# Fitting a helical minibinder to an SCP2 domain-containing protein

The site on this SCP2 domain-containing protein mixes aliphatic and aromatic side chains with polar side chains and exposed peptide groups. A binder must fit the nonpolar surface while compensating any polar groups that it removes from water. All structures and binding outcomes described here are computational predictions, and none comes from an assay.

Target sequence: MAVKFLSEEWTQAVQDALNSNDAFKSSAGSQSAKVVQVVNGPDGETKYWFKLEGGAASLGLGDLPDGTPDATITQDYDTAKALATNELTGTAAYMSGKLRVSGDLMKLMQLQGALGQMPAALKDVDVEY

Starting 64-residue minibinder: MPRSESEKKFVVRLLERAERAMRKAGVKGLANQFAANFMVALLLSKPSRKEKERYVEEFIKALQ

Structure prediction before any mutation:
Amino acid sequence: MAVKFLSEEWTQAVQDALNSNDAFKSSAGSQSAKVVQVVNGPDGETKYWFKLEGGAASLGLGDLPDGTPDATITQDYDTAKALATNELTGTAAYMSGKLRVSGDLMKLMQLQGALGQMPAALKDVDVEY
Amino acid sequence: MPRSESEKKFVVRLLERAERAMRKAGVKGLANQFAANFMVALLLSKPSRKEKERYVEEFIKALQ
């Protein structure tokens, strides 16, 4: 069953998929990272946060509940949708300024090991845009 | 954050390499969206070209 992008159900589905994948959990180890994502759509700005903490991933809508994000990633709703439908590449989004990254990026080093496992963990999460 | 057009072009070359590997692996949907987002962030987090290259190599190996 598809979940709506940026819904509560979507945050739960993503969190469950990551935490159910053994390779992701192994790669995450005891690493920590906090990332906020800002999505600007026709109905305004929606934020969600991603945390890697204590060997697990978590996601939620709104502001990061604790501390300062290591990075903030900003894009329009249409950009996120186009990346998901393979109509836009990450390269093209970066080159054109449609995907923007800010923050104290040196702290993201801990996400490195887990990122390689995200494609496999998320491949079956069905999202409605 | 890239300081010059030369560093931006270098990051772009690495992104293209990672993206070719993702396409070969059949990465689609949310997986592609998230990989694009975090790959850009992580490449920008690495202080040197050598570390950026090593990260892309490790990412590609993880896809296989």

The binder's second helix makes most of the contacts, flanked by the first and third. Each mutant is built on the current lead, initially the starting design. Mutated residues belong to the binder, and their contact partners to the target.

## Val11Ile, Glu16Lys and Gln33Tyr

In helix 1, Val11 touches target Tyr94 and Glu16 touches Thr91. Gln33, in helix 2, lies against Phe5 and hydrogen-bonds to Tyr129. Predicted binding strength for this mutant seems about level with the current lead, which is retained.

Ile11 and Lys16 keep the same partners. Tyr33 reaches target Trp10 and bonds to Tyr48 instead of Tyr129, possibly an even exchange.

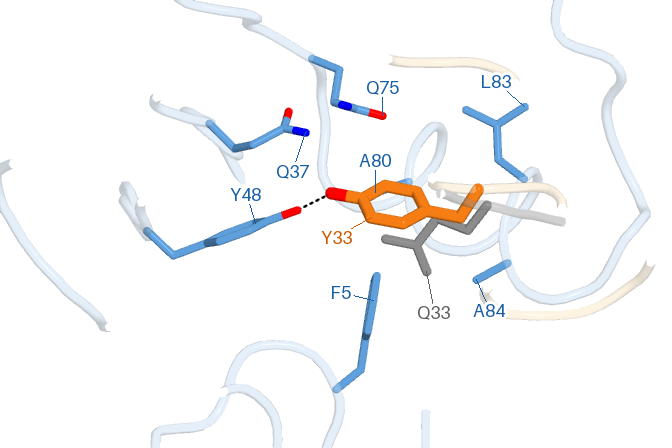
Gln33Tyr, with the old side chain in gray, the new one in orange, and target residues including Phe5, Tyr48 and Ala84 in blue. Only one of the repeated predictions is pictured each time, with dashes for its possible hydrogen bonds; the text follows the consensus of the predictions, so the two can differ.

## Asn37Thr, Pro47Ala and Leu63Ile

Asn37 in helix 2 hydrogen-bonds to target Gln75, loop residue Pro47 lacks a stable partner, and Leu63 in helix 3 touches Pro119. The binder carrying these mutations is predicted to underperform the current lead.

The binder shifts, with Ala47 grazing Met109 and Ile63 meeting Gly116. Thr37 still touches Ile73 but lacks the hydrogen bond, which may contribute to the decline.

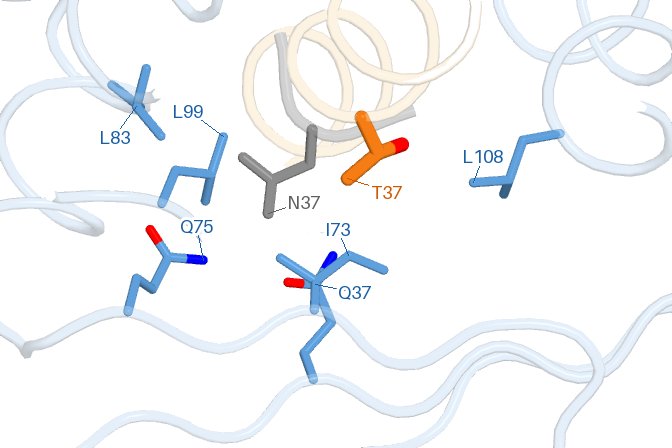
Asn37Thr beside target Gln37, Ile73 and Gln75.

## Glu19Asp, Ala36Lys and Lys46Asp

Glu19 in helix 1 bonds to the backbone of target Gly90 and Thr91. Ala36 in helix 2 touches Leu83, and loop residue Lys46 bonds to Gln112. Following these mutations, the binder is expected to bind more tightly, and it becomes the current lead.

Asp19 preserves the backbone bonds with a shorter side chain, while Asp46 gives up Gln112 and only brushes Met106. Lys36 adds hydrogen bonds to target Asn86 and the backbone of Leu83 and Leu88. An ammonium group suits such clustered carbonyl oxygens and plausibly helps, although its effect is not isolated.

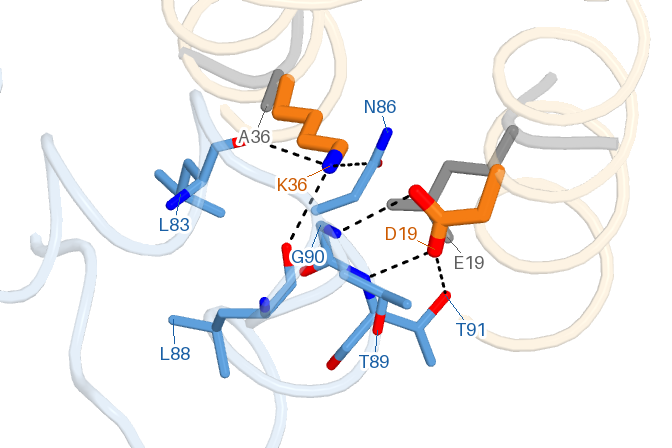
Ala36Lys and Glu19Asp with target Leu83, Asn86, Leu88, Gly90 and Thr91.

## Val12Tyr, Leu15Ser, Val27Tyr and Gln33Val

Val12 and Leu15 in helix 1 cover target Tyr94, loop residue Val27 touches Pro119, and Gln33 contacts Phe5 and Tyr129. Once these mutations are in the sequence, predicted affinity is far lower.

Tyr27 gains Ala120 and Lys123, but Tyr12 and Ser15 both leave Tyr94, and Val33 loses Phe5 and Tyr129. Uncovering aromatic surface probably outweighs the additions.

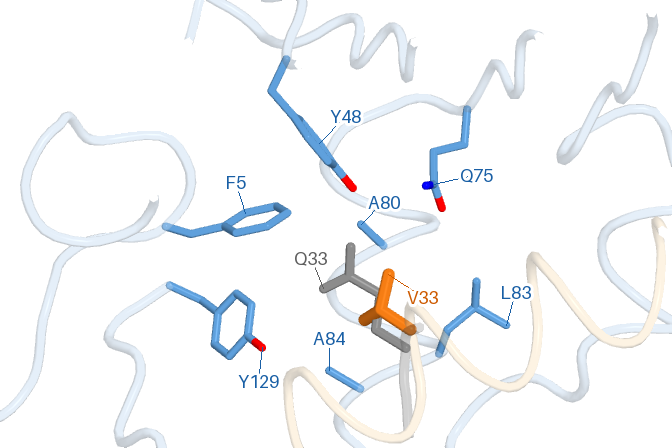
Gln33Val near target Phe5, Ala80, Ala84 and Tyr129.

## Lys8Glu, Ala31Asn and Tyr55Trp

Lys8 in helix 1 rests on target Tyr94 and Met95, Ala31 in helix 2 on Pro119 and Leu122, and Tyr55 in helix 3 on Gln112. Compared with the current lead, this mutant's computed binding is much worse.

Trp55 adds a bond to the Gln112 backbone, but Glu8 scarcely reaches Tyr94 and Asn31 loses Pro119. A larger, polar amide may fit poorly in alanine's nonpolar niche.

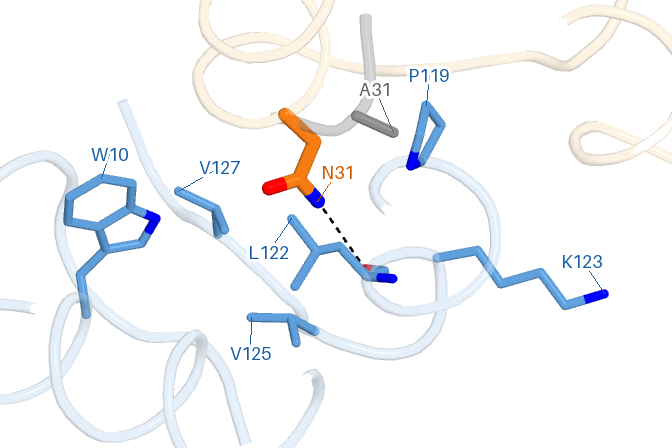
Ala31Asn beside target Pro119 and Leu122.

## Ala31Leu, Asn32Tyr, Phe34Met and Arg54Gln

In helix 2, Ala31 touches target Pro119, Asn32 bonds to Asn86 and nearby backbone, and Phe34 sits among Trp10, Tyr48, Met118 and Leu122. Arg54 in helix 3 grazes Gln112. With these mutations, the modelled binder may well bind far less avidly.

No reliable complex emerges, so the new contacts are unknown. Reshaping three closely spaced interface residues could prevent helix 2 from seating.

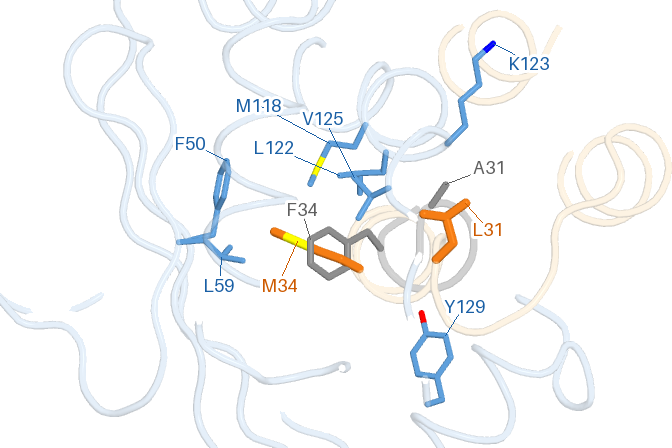
Phe34Met and Ala31Leu with target Phe50, Met118 and Leu122.

## Phe34Lys, Tyr55Phe, Ala62Gln and Leu63Trp

Phe34 occupies the hydrophobic patch around target Trp10. Along helix 3, Tyr55 meets Gln112, Ala62 brushes Gly116 and Leu63 touches Pro119. Predicted binding strength seems far lower than for the current lead.

The binder cannot be placed with confidence. The cost of burying a lysine charge among nonpolar groups is a likely, though unproven, cause.

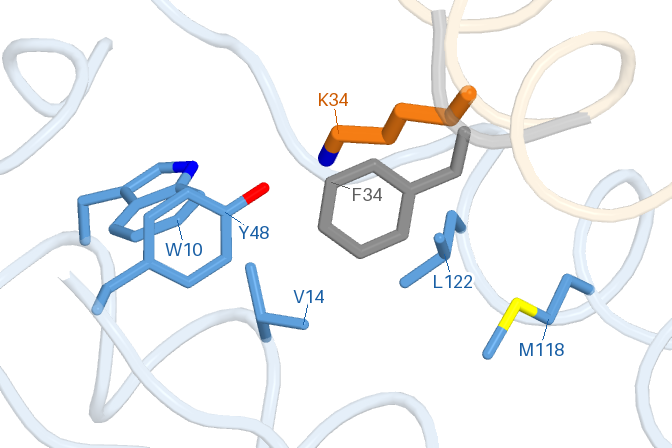
Phe34Lys laid onto the earlier design's pose, near target Trp10, Tyr48 and Met118.

## Leu30Thr, Tyr55Phe and Leu63Ile

Leu30, at the start of helix 2, contacts target Trp10, Leu122, Val125 and Val127. Tyr55 touches Gln112, and Leu63 touches Pro119. The binder carrying these mutations outperforms the current lead in predicted binding and replaces it.

Thr30 hydrogen-bonds to Trp10 while touching Val14 and Leu122, Phe55 adds Met109 and Leu115, and Ile63 spans Gly116 and Pro119. Both a partner for the indole NH and broader nonpolar packing by helix 3 may contribute.

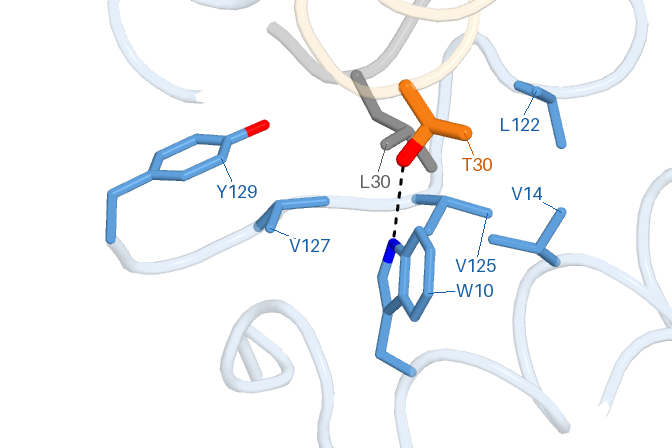
Leu30Thr among target Trp10, Val14 and Leu122.

## Asp19Gln, Lys28Leu and Ala62Glu

Asp19 bonds to the backbone of target Gly90 and Thr91, loop residue Lys28 grazes Ala84, and Ala62 rests on Gly116. Following these mutations, the binder is expected to bind less tightly.

Gln19 keeps those bonds, Leu28 meets Asn86 and Glu62 bonds to Gln117, so the local contacts do not explain the decline. It may reflect the loss of backbone bonds from binder Leu15 and Glu16 to target Thr91.

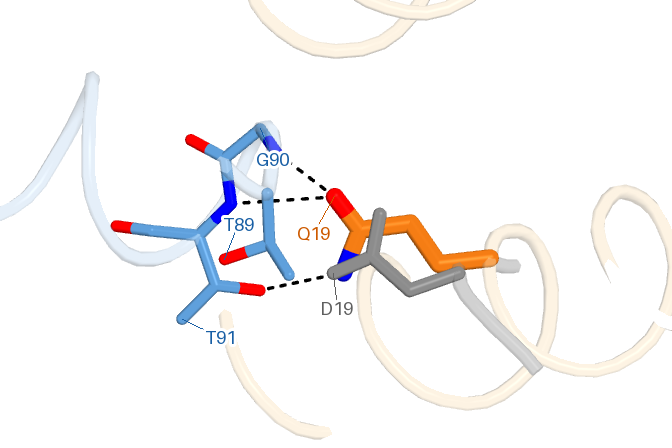
Asp19Gln beside target Thr89, Gly90 and Thr91.

## Leu15Phe, Lys36Glu and Phe59Trp

Leu15 lies against target Thr91 and Tyr94, Lys36 bonds to Leu83, Asn86 and Leu88, and Phe59 in helix 3 covers Leu115 and Gly116. Once these mutations are present, computed affinity is much lower.

Both larger rings keep their packing partners. Glu36 bonds to the Gly90 backbone but loses lysine's network, a probable liability since a carboxylate cannot donate hydrogen bonds to carbonyls.

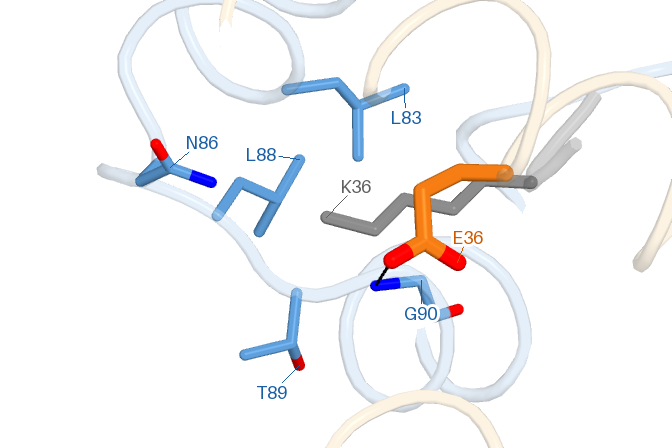
Lys36Glu with target Leu83, Asn86, Leu88 and Gly90.

## Val11Phe, Ala35Val, Ala41Pro and Phe55Arg

Val11 touches target Tyr94. In helix 2, Ala35 meets Leu115 and Ala41 meets Ile73 and Val101, while Phe55 in helix 3 covers Met109, Gln112 and Leu115. Against the current lead, predicted binding is judged far worse.

The binding geometry is uncertain. Proline may distort helix 2, and arginine would bring charge to a largely nonpolar patch.

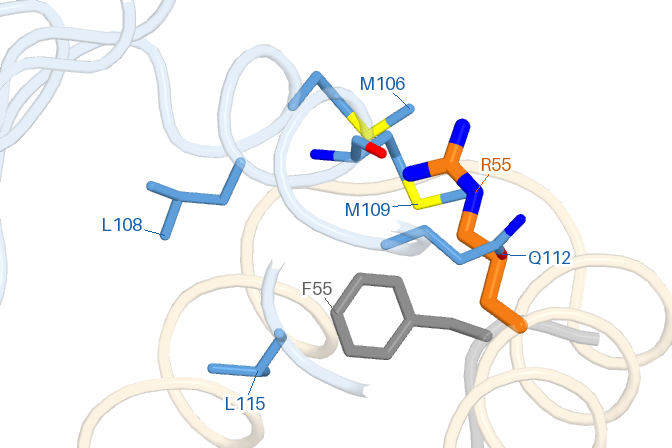
Phe55Arg superimposed on the earlier design's pose, near target Met109, Gln112 and Leu115.

## Gly29Met, Ala41Leu and Phe55Tyr

Loop residue Gly29 shares a backbone hydrogen bond with target Ala84, Ala41 faces Ile73 and Val101, and Phe55 touches Met109. With these mutations, the binder is predicted to bind much less avidly.

No dependable arrangement is found. Because earlier leads accommodate Tyr55, lost glycine flexibility or crowding at position 41 seems the likelier cause.

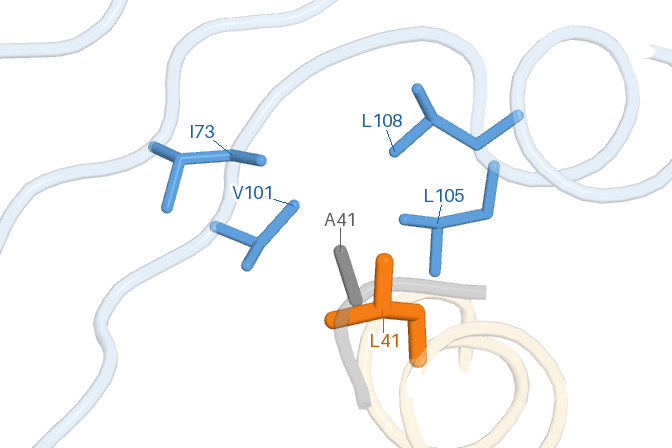
Ala41Leu with target Ile73, Val101, Leu105 and Leu108.

## Val12His, Leu15Asn and Arg23Ser

Along helix 1, Val12 and Leu15 cover target Tyr94, and Arg23 brushes Asn86. Modelled binding strength for this mutant seems lower than for the current lead.

His12 touches Thr91 and Met95, Asn15 only grazes Thr91, and Ser23 has no lasting partner. Binder positions 11, 12 and 15 all lose Tyr94, suggesting that this face needs nonpolar side chains.

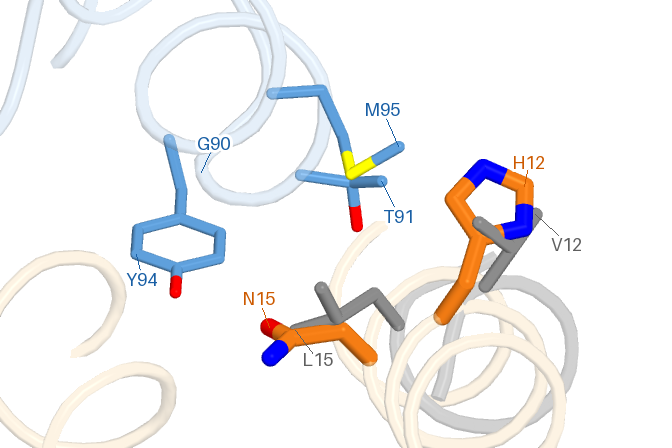
Val12His and Leu15Asn near target Thr91, Tyr94 and Met95.

## Leu15Val, Phe38Tyr and Leu44Val

Leu15 and helix 2 residue Leu44 both touch target Tyr94. Phe38, midway along helix 2, fills a pocket formed by Val35, Phe50, Ile73, Leu111 and Leu115. The binder carrying these mutations is predicted to underperform the current lead by a wide margin.

Val15 loses Tyr94, Val44 trades Val101 for Leu105, and Tyr38 contacts only Leu108 and Leu115. The nonpolar pocket probably disfavors the added hydroxyl.

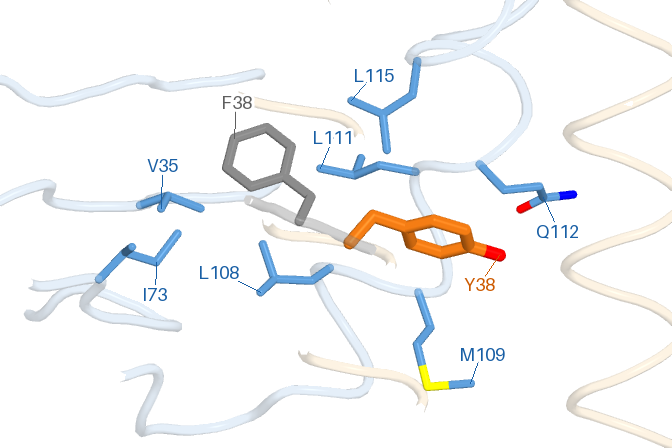
Phe38Tyr with target Val35, Ile73, Leu108 and Leu115.

## Glu16Phe, Ala31Lys and Glu58His

Glu16 contacts target Thr91, Ala31 nestles among Met118, Pro119 and Leu122, and Glu58 in helix 3 touches Gln112. Following these mutations, the binder is expected to bind far less tightly.

Its placement is too uncertain to assign contacts. A long, charged lysine in alanine's small niche is a plausible obstacle.

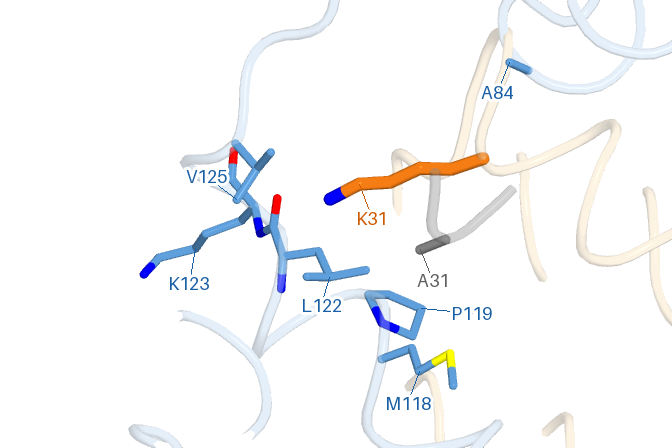
Ala31Lys overlaid on the earlier design's pose, beside target Met118, Pro119 and Leu122.

## Leu42Ala, Leu44Gln, Pro47Ala and Glu51Gln

Late in helix 2, Leu42 touches target Leu108 and Met109, and Leu44 touches Tyr94 and Val101. Pro47 rests on Met106, which Glu51 in helix 3 grazes. Once these mutations are in the sequence, predicted affinity is higher, and the mutant becomes the current lead.

Ala42 keeps both partners, Gln44 retains Tyr94, Ala47 adds Met109 and Gln51 remains peripheral. Reduced bulk may ease the fit against the target methionines, but the contacts offer no clear explanation.

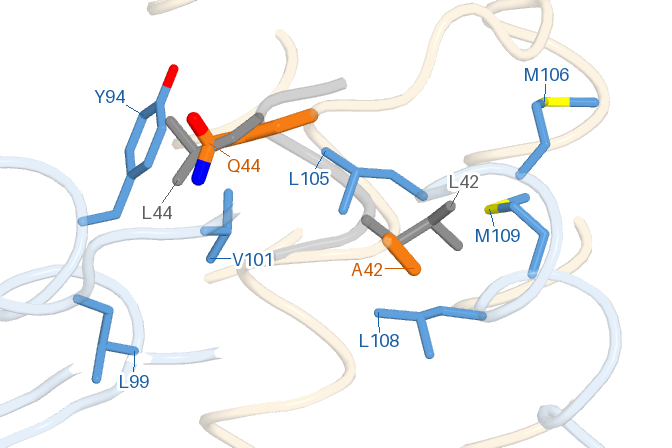
Leu42Ala and Leu44Gln with target Tyr94, Val101, Leu108 and Met109.

## Gln33Asn, Gln51Arg and Phe59Met

Gln33 touches target Phe5 and now bonds to Tyr48, Gln51 brushes Met109, and Phe59 covers Leu115 and Gly116. Compared with the current lead, this mutant's computed binding is worse.

Asn33 bonds instead to Gln75 and the Ala80 backbone, Arg51 makes only glancing contacts, and Met59 exchanges Leu115 for Pro119. The shorter amide's failure to reach Phe5 and Tyr48 may contribute.

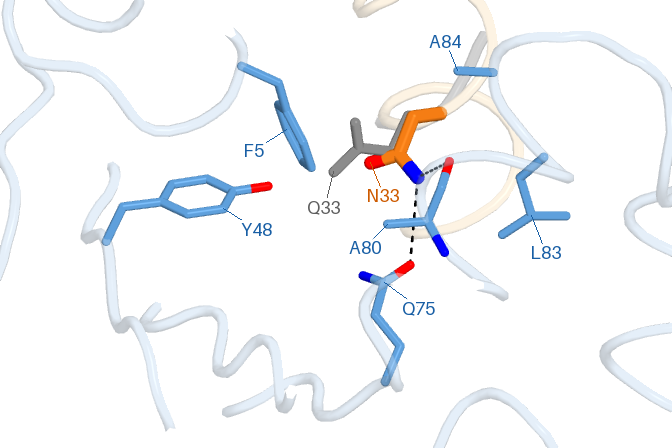
Gln33Asn among target Phe5, Tyr48, Gln75 and Ala80.

## Ala31Leu, Asn32Thr, Phe38Trp and Ala47Met

Ala31 touches target Pro119, Asn32 bonds to Leu83, Ala84 and Asn86, Phe38 reaches Phe50 and Ile73, and Ala47 meets Met106 and Met109. With these mutations, the modelled binder may well bind far less avidly.

Met47 keeps its partners, but Leu31 loses Pro119 and Thr32 loses the hydrogen bonds. Trp38 bonds to the Leu108 backbone and leaves Phe50 and Ile73, suggesting that indole is too large to sit as phenylalanine does.

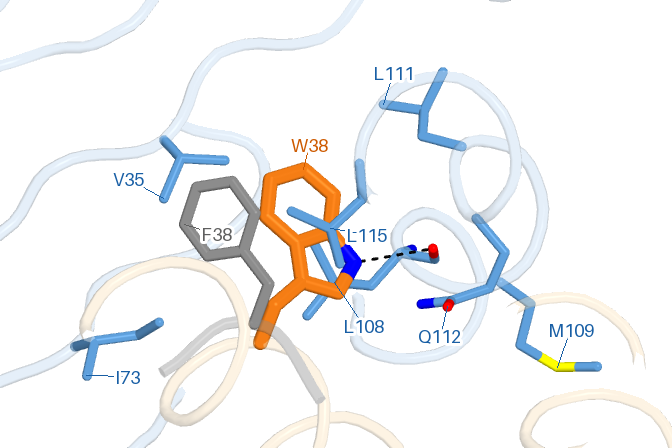
Phe38Trp near target Val35, Leu108, Leu111 and Leu115.

## The final design and what the target favors

The best design carries Glu19Asp, Leu30Thr, Ala36Lys, Leu42Ala, Leu44Gln, Lys46Asp, Pro47Ala, Glu51Gln, Tyr55Phe and Leu63Ile. Its predicted binding is far better than that of the starting design, and its interface is modelled with confidence.

Final sequence: MPRSESEKKFVVRLLERADRAMRKAGVKGTANQFAKNFMVAALQSDASRKQKERFVEEFIKAIQ

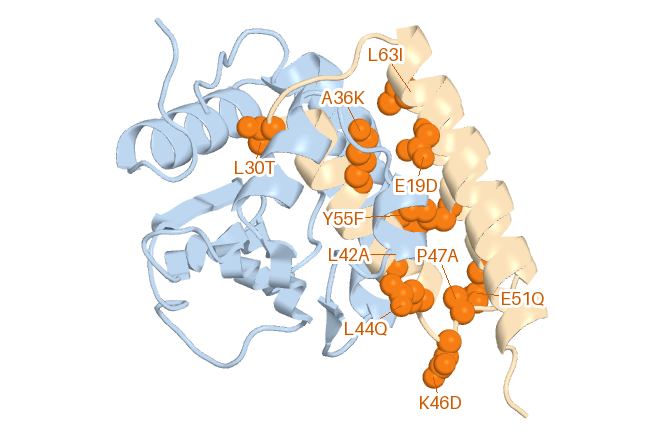
The final complex, with the target in pale blue, the binder in pale orange, and side chains that differ from the start as orange spheres.

Because the mutations come in groups, preferences at single positions are inferences. The predictions favor a central helix that anchors Phe34 and Phe38 in nonpolar pockets and keeps alanine at the close-fitting positions 31 and 41. On the flanks, they favor aliphatic binder residues 11, 12 and 15 over target Tyr94, and binder Phe55, Phe59 and Ile63 along target Met109 to Pro119. Alanine suffices at binder positions 42 and 47.

The favored polar groups have specific partners. Binder Lys36 and Asn32 donate hydrogen bonds around target Leu83 to Leu88, and binder Asp19 accepts them from Gly90 and Thr91. Binder Thr30 pairs with target Trp10, and position 33 appears to need enough length to reach target Phe5 and Tyr48.

The predictions disfavor designs with charge at binder position 34, acid at 36, a hydroxyl or larger ring at 38, bulk at 31 or 41, proline within helix 2, or polar replacements at 12 and 15.